Student: How can an antibody grip a site that mixes oily side chains with positively charged ones? The target is a bacterial TfoX N-terminal domain-containing protein.

Target: MTLDRRFASVSANLVAQDPAVEQGRMLHAPGLKISGKFFAFASREDLYVKLPAARVHELLDSGAGRPCEIRKGSPMREWIRLDPIDEDACVAYVNEARDFVARQPRR

Starting Fv, numbered sequentially along each chain: VH: EVQLQESGPSLVKPSQTLSLTCSVTGVDIEDDEWNWIRKFPGNKFEYMGYIDLVGGTGYNPSLKSRISFTRDTSKNQFYLKLNSVTTEDTATYYCAIGAADIWGAGTTVTVSS VL: DVVMTQSPVSLPVSLGDQASISCRSSQSVVLSDGYSALHWFLQKPGQSPKLLIYKVSNLFSGVPDRFSGSGSGTDFTFKISRVEAEDLGVYFCFQVYEDFGTFGGGTKLEIK

The predicted pose of the binder on its target:
């Protein structure tokens, strides 16, 4: 099962369980929003999630994730690229990101 | 209310680089995906590509060697650069948010000597 | 490369008629998540395009329910149950498959 199919399943379940969560509208990739803000999306078989900077550093240091870089050597502070081993890992990361973004101030 | 507005030159000479700006209000550009689309004379649309939340880009294969998108989150703008234009690049250029939910008003660019 | 063939090119109607527009793709546009990113837009004269339907059959916010979309694989249909004067303009289908999007050629909905 590809990551894109795993994310579609995880997304459908989370939208059904949490009324504050909705599908984000991107043309080429599925994504999830909470309170109008994206917290996760899947693109080209990678999972992208928004997490606290300290957590991003932890995942980079352990080798569990890769940086999101627009320019080499300039990683985004609160986004990380992940390749979860299975659906449970995908669910865990997505839930962690949802909880983080839900606590952020609304704009 | 999300609003988008395209700006740039109305006339560009062949072989030059076309540079366009999309200025955004009502949402931070780092919070969504952004698109460029153009409409040729004769009512034909062409999707040009996207820049996503983490600055990743995807381009129409027919344009990939000539096109690049960038963004400046401090100005809340994103940009199109199209190299080596010909008269076939004469079009109205639109920017759009997300799944093309909302489009800018469009800016017409004529490529002519 | 995916080619989108849209028909008819022109659709003359009387107010209150049903209208039906077809888009066909040269290959399946089902994404790896099982969905098709096939959308429908309306552009009225002097205006920017407006999204009506996304992902085949989902009405965009504020779009009347007399508009509908259906289809799968390579064949997609857009319908208006009862045409109103405000519906006149040019309709386009649009799909994105593997980072590359294609519009249909357009259908002009006009009064007979």
């Amino acid at each position: 099962m590809t990551l894109d199919r795993r994310f579609a399943s995880v997304s459908a379940n989370l939208v059904a369980q949490d009324p504050a969560v909705e599908q984000g509208r991107m043309l080429h990739a599925p994504g999830l929003k909470i309170s109008g803000k994206f917290f996760a999306f899947a693109s080209r078989e990678d999972l992208y999630v928004k997490l606290p900077a300290a957590r991003v550093h932890e995942l980079l240091d352990s080798g569990a994730g890769r940086p999101c870089e627009i320019r080499k050597g300039s990683p985004m502070r609160e986004w990380i690229r992940l390749d979860p081993i299975d659906e449970d890992a995908c669910v865990a990361y997505v839930n962690e990101a949802r909880d983080f973004v839900a606590r952020q101030p609304r704009r | 209310e999300v609003q988008l507005q395209e700006s740039g030159p109305s006339l560009v000479k062949p072989s030059q680089t076309l540079s366009l700006t999309c200025s955004v209000t009502g949402v931070d550009i780092e919070d969504d995906e952004w698109n460029w689309i153009r409409k040729f004379p004769g009512n034909k649309f062409e999707y040009m590509g996207y820049i996503d939340l983490v600055g990743g880009t995807g381009y129409n294969p027919s344009l990939k060697s000539r096109i690049s998108f960038t963004r400046d989150t401090s100005k809340n703008q994103f940009y199109l650069k199209l190299n080596s234009v010909t008269t076939e690049d004469t079009a109205t250029y639109y920017c759009a948010i997300g799944a093309a939910d909302i489009w800018g008003a469009g800016t017409t660019v004529t490529v002519s000597s | 490369d995916v080619v989108m063939t849209q028909s008819p090119v022109s659709l003359p109607v009387s107010l209150g008629d049903q209208a039906s527009i077809s888009c066909r793709s040269s290959q399946s546009v089902v994404l790896s998540d099982g969905y098709s990113a096939l959308h429908w837009f309306l552009q009225k004269p002097g205006q920017s395009p407006k999204l009506l339907i996304y992902k085949v059959s989902n009405l965009f916010s504020g779009v009347p329910d007399r508009f509908s979309g259906s289809g799968s694989g390579t064949d997609f249909t857009f319908k208006i149950s009862r045409v109103e004067a405000e519906d006149l303009g040019v309709y386009f289908c649009f799909q994105v498959y593997e980072d590359f999007g294609t519009f249909g050629g357009g259908t002009k909905l006009e009064i007979k």

Tutor: It has to bury the oily surface without leaving charges unpaired. All structures and outcomes here are model predictions, untested by experiment.

Student: What about VH valine 54 to aspartate with VL phenylalanine 60 to proline?

Tutor: Val54 nestles among target Phe41, Tyr48, Cys68, Met76 and Trp79, while Phe60 leans on target Arg25. Predicted affinity is far lower, with no reliable binding geometry. Burying a charge in that hydrophobic patch is probably costly, though proline may contribute.

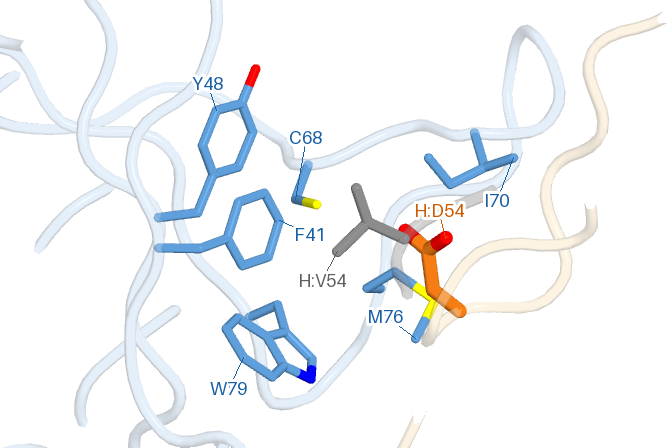
VH valine 54 to aspartate near target Phe41, Tyr48 and Trp79, with the old side chain gray, the new orange and target residues blue. Dashes in these pictures mark polar contacts in a single prediction; the discussion ignores those that don't recur across predictions.

Student: And VH glycine 55 to alanine, glycine 56 to tyrosine and alanine 99 to leucine, plus VL valine 96 to serine?

Tutor: Gly55 grazes target Ile70, Gly56 has no lasting partner, Ala99 contacts target Arg25 and Leu27, and Val96 brushes target Leu27 and His28. This candidate outperforms in silico and becomes the current lead. Ala55 rests on Ile70, Tyr56 on target Arg44, Leu99 adds target Met26, and Ser96 hydrogen-bonds to Leu27's backbone. Fuller packing may help, but the credit can't be divided.

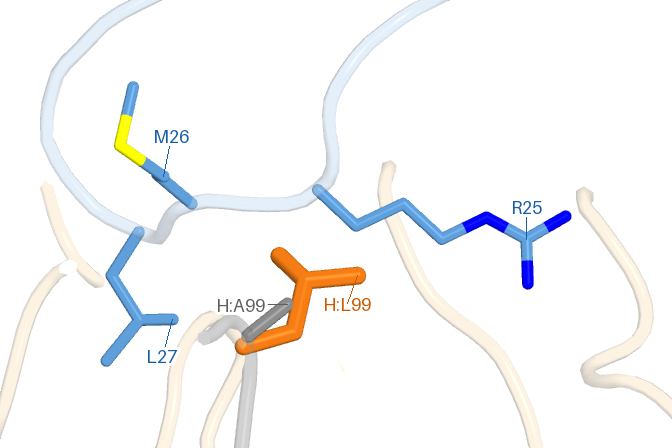
VH alanine 99 to leucine beside target Arg25, Met26 and Leu27.

Student: Suppose VH takes tyrosine 56 to arginine and leucine 99 to glutamate?

Tutor: Tyr56 covers target Arg44, and Leu99 spans target Arg25 to Leu27. The result is far inferior by the score. Arg56 gains hydrogen bonds but sits near the like-charged Arg44, while Glu99 loses Leu27 and a backbone hydrogen bond to Arg25. Either could hurt.

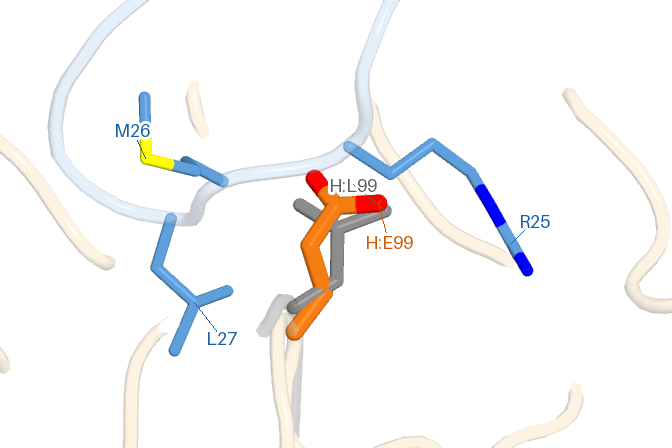
VH leucine 99 to glutamate beside target Arg25, Met26 and Leu27.

Student: VH glutamate 30 to threonine alone?

Tutor: In the current lead, Glu30 forms a salt bridge with target Arg107. Predicted affinity is lower. Neutral Thr30 finds no lasting contact, suggesting that the charge pair is useful.

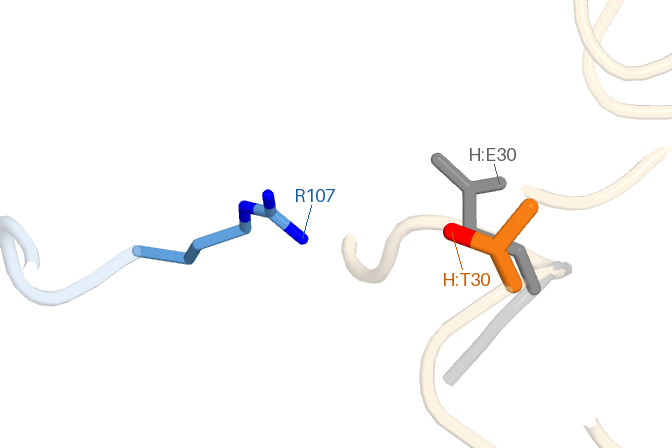
VH glutamate 30 to threonine near target Arg107.

Student: How about VH aspartate 28 to serine, aspartate 52 to asparagine and leucine 99 to isoleucine, with VL serine 96 to valine?

Tutor: The aspartates pair with target Arg107 and Arg44 respectively, Leu99 covers target Arg25 to Leu27, and Ser96 bonds to Leu27's backbone. We expect a weaker binder. Both salt bridges and Ser96's bond disappear, and Ile99 misses target Met26. VL Asp99 picks up Arg44, apparently without making up the losses.

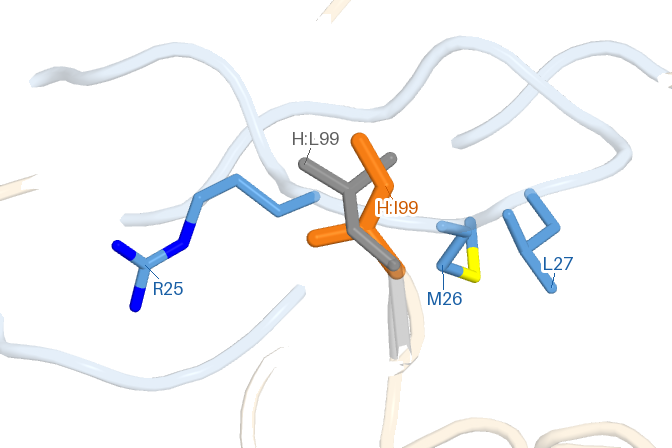
VH leucine 99 to isoleucine beside target Arg25, Met26 and Leu27.

Student: What follows from VH aspartate 32 to leucine and glutamate 33 to threonine?

Tutor: Asp32 only skims the target, including Lys33, while Glu33 hydrogen-bonds to the backbone of target Leu27 and His28. The pair underperforms badly in silico, yielding no trustworthy complex. Threonine may be too short for those bonds, though Leu32 could also be responsible.

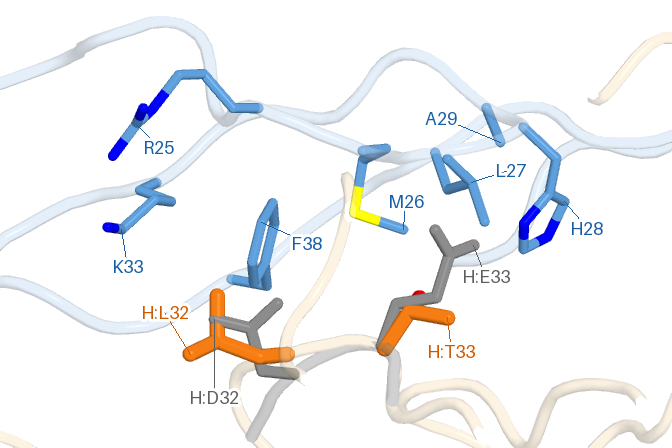
VH glutamate 33 to threonine and aspartate 32 to leucine near target Met26, Leu27, His28 and Lys33.

Student: And VH leucine 53 to phenylalanine with VL aspartate 33 to isoleucine?

Tutor: Leu53 fits against target Met26, Phe38, Phe41 and Trp79; Asp33 lightly meets target Asp4 and Arg5. A much weaker binder is expected, and its placement is uncertain. The ring may overfill a snug hollow, but the VL mutation clouds that inference.

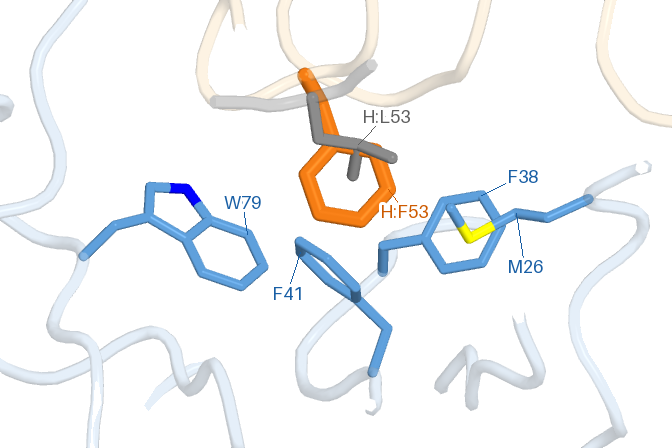
VH leucine 53 to phenylalanine among target Met26, Phe38, Phe41 and Trp79.

Student: VH alanine 100 to leucine with VL leucine 31 to lysine?

Tutor: Ala100 just reaches target Leu27, and Leu31 makes no consistent contact. Predicted affinity is higher, making this the current lead. Leu100 presses against Leu27 and Lys31 grazes target His28, although VL Ser96 loses its hydrogen bond. Extra hydrophobic burial is one possible reason.

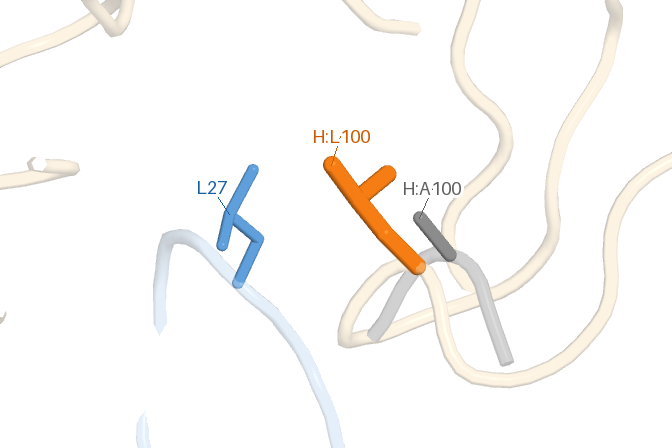
VH alanine 100 to leucine beside target Leu27.

Student: What if VH aspartate 52 to asparagine comes with VL phenylalanine 100 to serine?

Tutor: Asp52 pairs with target Arg44, and Phe100 brushes target His28. The candidate is about level by the score and isn't kept. Asn52 gives up the salt bridge, but VL Asp99 takes over and Ser100's backbone bonds to His28, perhaps compensating.

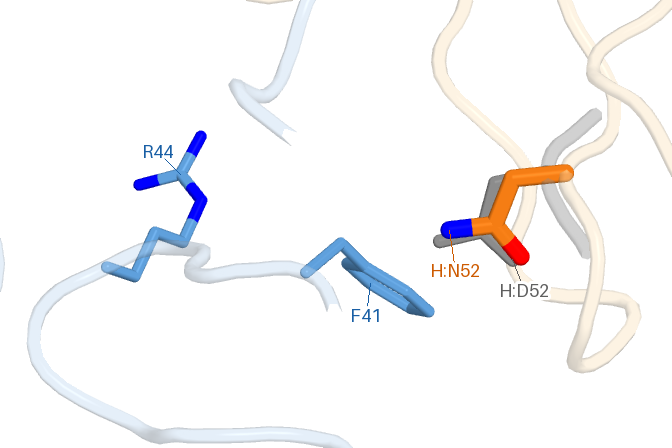
VH aspartate 52 to asparagine near target Phe41 and Arg44.

Student: And VH aspartate 52 to glutamate?

Tutor: Again we start from the salt bridge to target Arg44. Predicted affinity is far lower. Glu52 keeps the bridge, while VL Phe60 loses target Arg25, which hardly explains such a drop. Since asparagine can be tolerated, length may matter more here than charge.

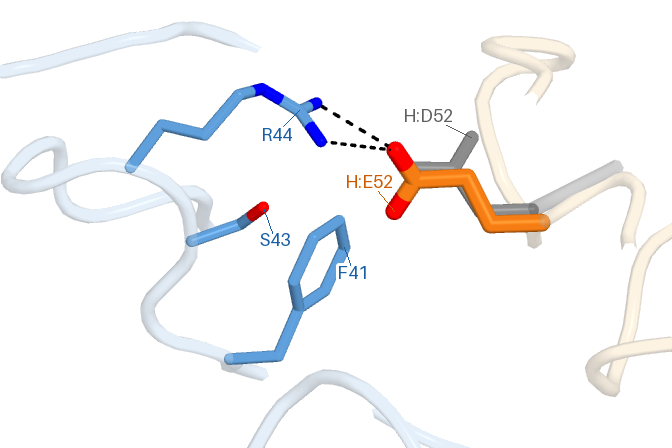
VH aspartate 52 to glutamate near target Phe41, Ser43 and Arg44.

Student: VL phenylalanine 60 to glutamate?

Tutor: The ring lies against target Arg25. This candidate is superior by the score and becomes the current lead. Glu60 makes a salt bridge with Arg25, so an opposite charge seems to suit that arginine better than aromatic packing.

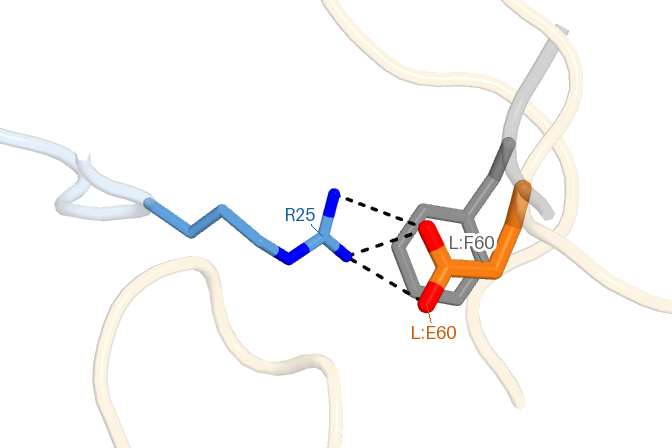
VL phenylalanine 60 to glutamate beside target Arg25.

Student: What about VH glycine 26 to glutamine, glutamate 33 to asparagine, tyrosine 50 to threonine and glycine 98 to phenylalanine?

Tutor: Gly26 has no regular partner. Glu33 bonds to the target's Arg25–His28 loop, Tyr50 rests on His28, and Gly98 skims the same loop. In silico this underperforms severely, with no dependable arrangement. Lost bonds or crowding by Phe98 could explain it, but neither is isolated.

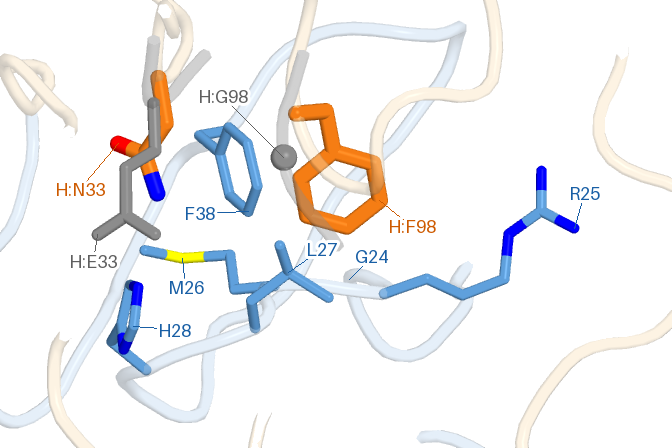
VH glycine 98 to phenylalanine and glutamate 33 to asparagine around target Arg25, Met26, Leu27 and His28.

Student: VH glycine 26 to serine with VL tyrosine 35 to phenylalanine?

Tutor: Gly26 lacks a stable contact, and Tyr35 grazes target Leu27. Predicted affinity is essentially unchanged, so the current lead stays. Neither new residue engages the target, and two VL contacts with target Asp4 fade, suggesting all these are peripheral.

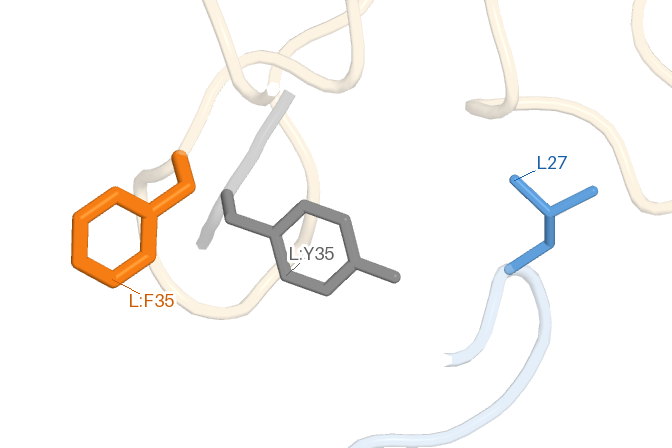
VL tyrosine 35 to phenylalanine near target Leu27.

Student: And VH leucine 100 to alanine with VL serine 96 to valine?

Tutor: Both existing residues touch target Leu27. We expect a similarly strong binder, and the current lead stands. Ala100 nearly lets go, but Val96 meets Leu27 and target His28, and VH Gly98 gains a backbone bond to Leu27. Leu100 therefore looks dispensable when its neighbors compensate.

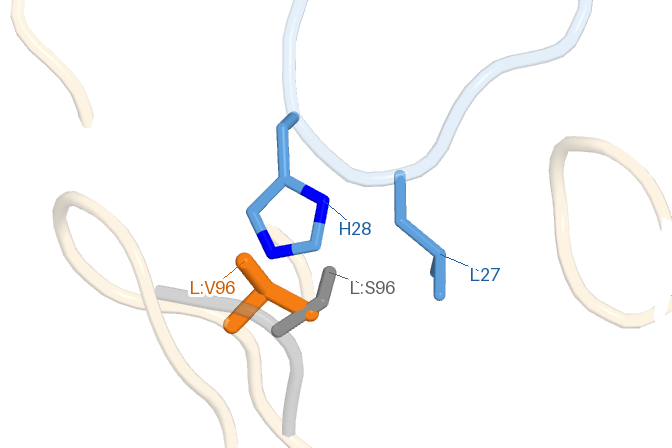
VL serine 96 to valine beside target Leu27 and His28.

Student: How about VH aspartate 31 to proline, tyrosine 50 to leucine and leucine 99 to phenylalanine, plus VL serine 96 to arginine?

Tutor: Asp31 skirts target Lys37, Phe38, Lys50 and Arg107. Tyr50 meets target His28, Leu99 holds target Arg25 and Leu27, and Ser96 touches Leu27. By the score this is far inferior, and no convincing complex emerges. Proline may distort its loop, or the bulkier residues may crowd Leu27.

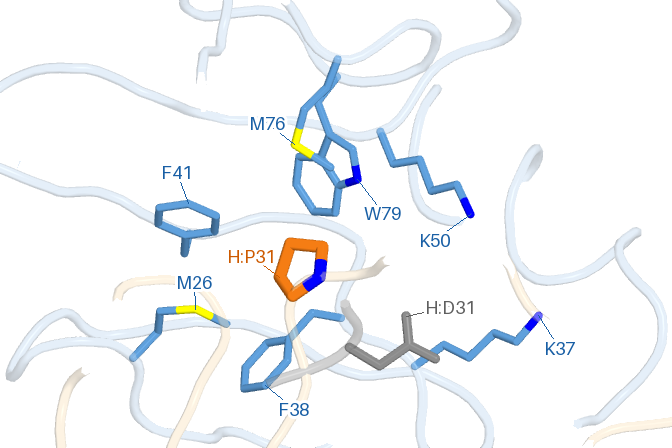
VH aspartate 31 to proline near target Lys37, Phe38 and Lys50.

Student: Which design is best overall?

Tutor: The one carrying VH Ala55, Tyr56, Leu99 and Leu100 with VL Lys31, Glu60 and Ser96. Its predicted affinity is far higher than at the start, and its interface is modelled confidently.

Final sequences: VH: EVQLQESGPSLVKPSQTLSLTCSVTGVDIEDDEWNWIRKFPGNKFEYMGYIDLVAYTGYNPSLKSRISFTRDTSKNQFYLKLNSVTTEDTATYYCAIGLLDIWGAGTTVTVSS VL: DVVMTQSPVSLPVSLGDQASISCRSSQSVVKSDGYSALHWFLQKPGQSPKLLIYKVSNLESGVPDRFSGSGSGTDFTFKISRVEAEDLGVYFCFQSYEDFGTFGGGTKLEIK

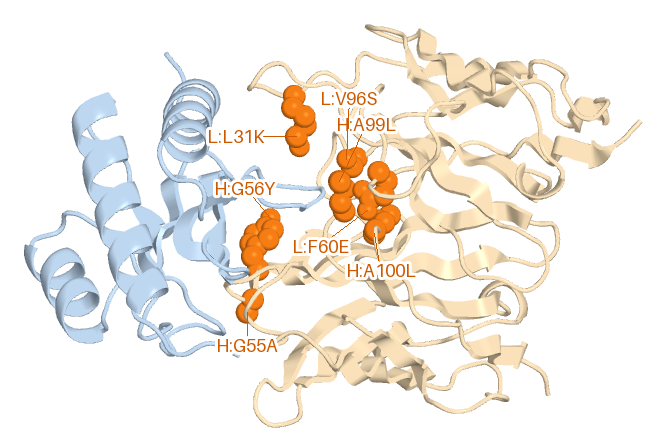
The final complex, with the target pale blue, the binder pale orange and side chains that differ from the start as orange spheres.

Student: So what does this target want?

Tutor: The predictions favor compact hydrophobic residues, VH Leu53 and Val54, on the target's Phe41 and Trp79 patch, flanked by VH Ala55 and Tyr56. Along the target's Arg25–His28 loop, they favor backbone hydrogen bonds from VH Glu33 and Leu99, VH Tyr50 against His28, and moderate-sized side chains around Leu27.

They also favor acids facing the target's arginines: VL Glu60 for Arg25, VH Glu30 toward Arg107, and a short VH Asp52 for Arg44. Avoid lengthening VH position 52 or removing the acid at VH 30. With less certainty, since those mutations come in groups, avoid charge at VH 54 or 99, a positive residue at VH 56, a shorter one at VH 33, and aromatic rings at VH 53, 98 or 99.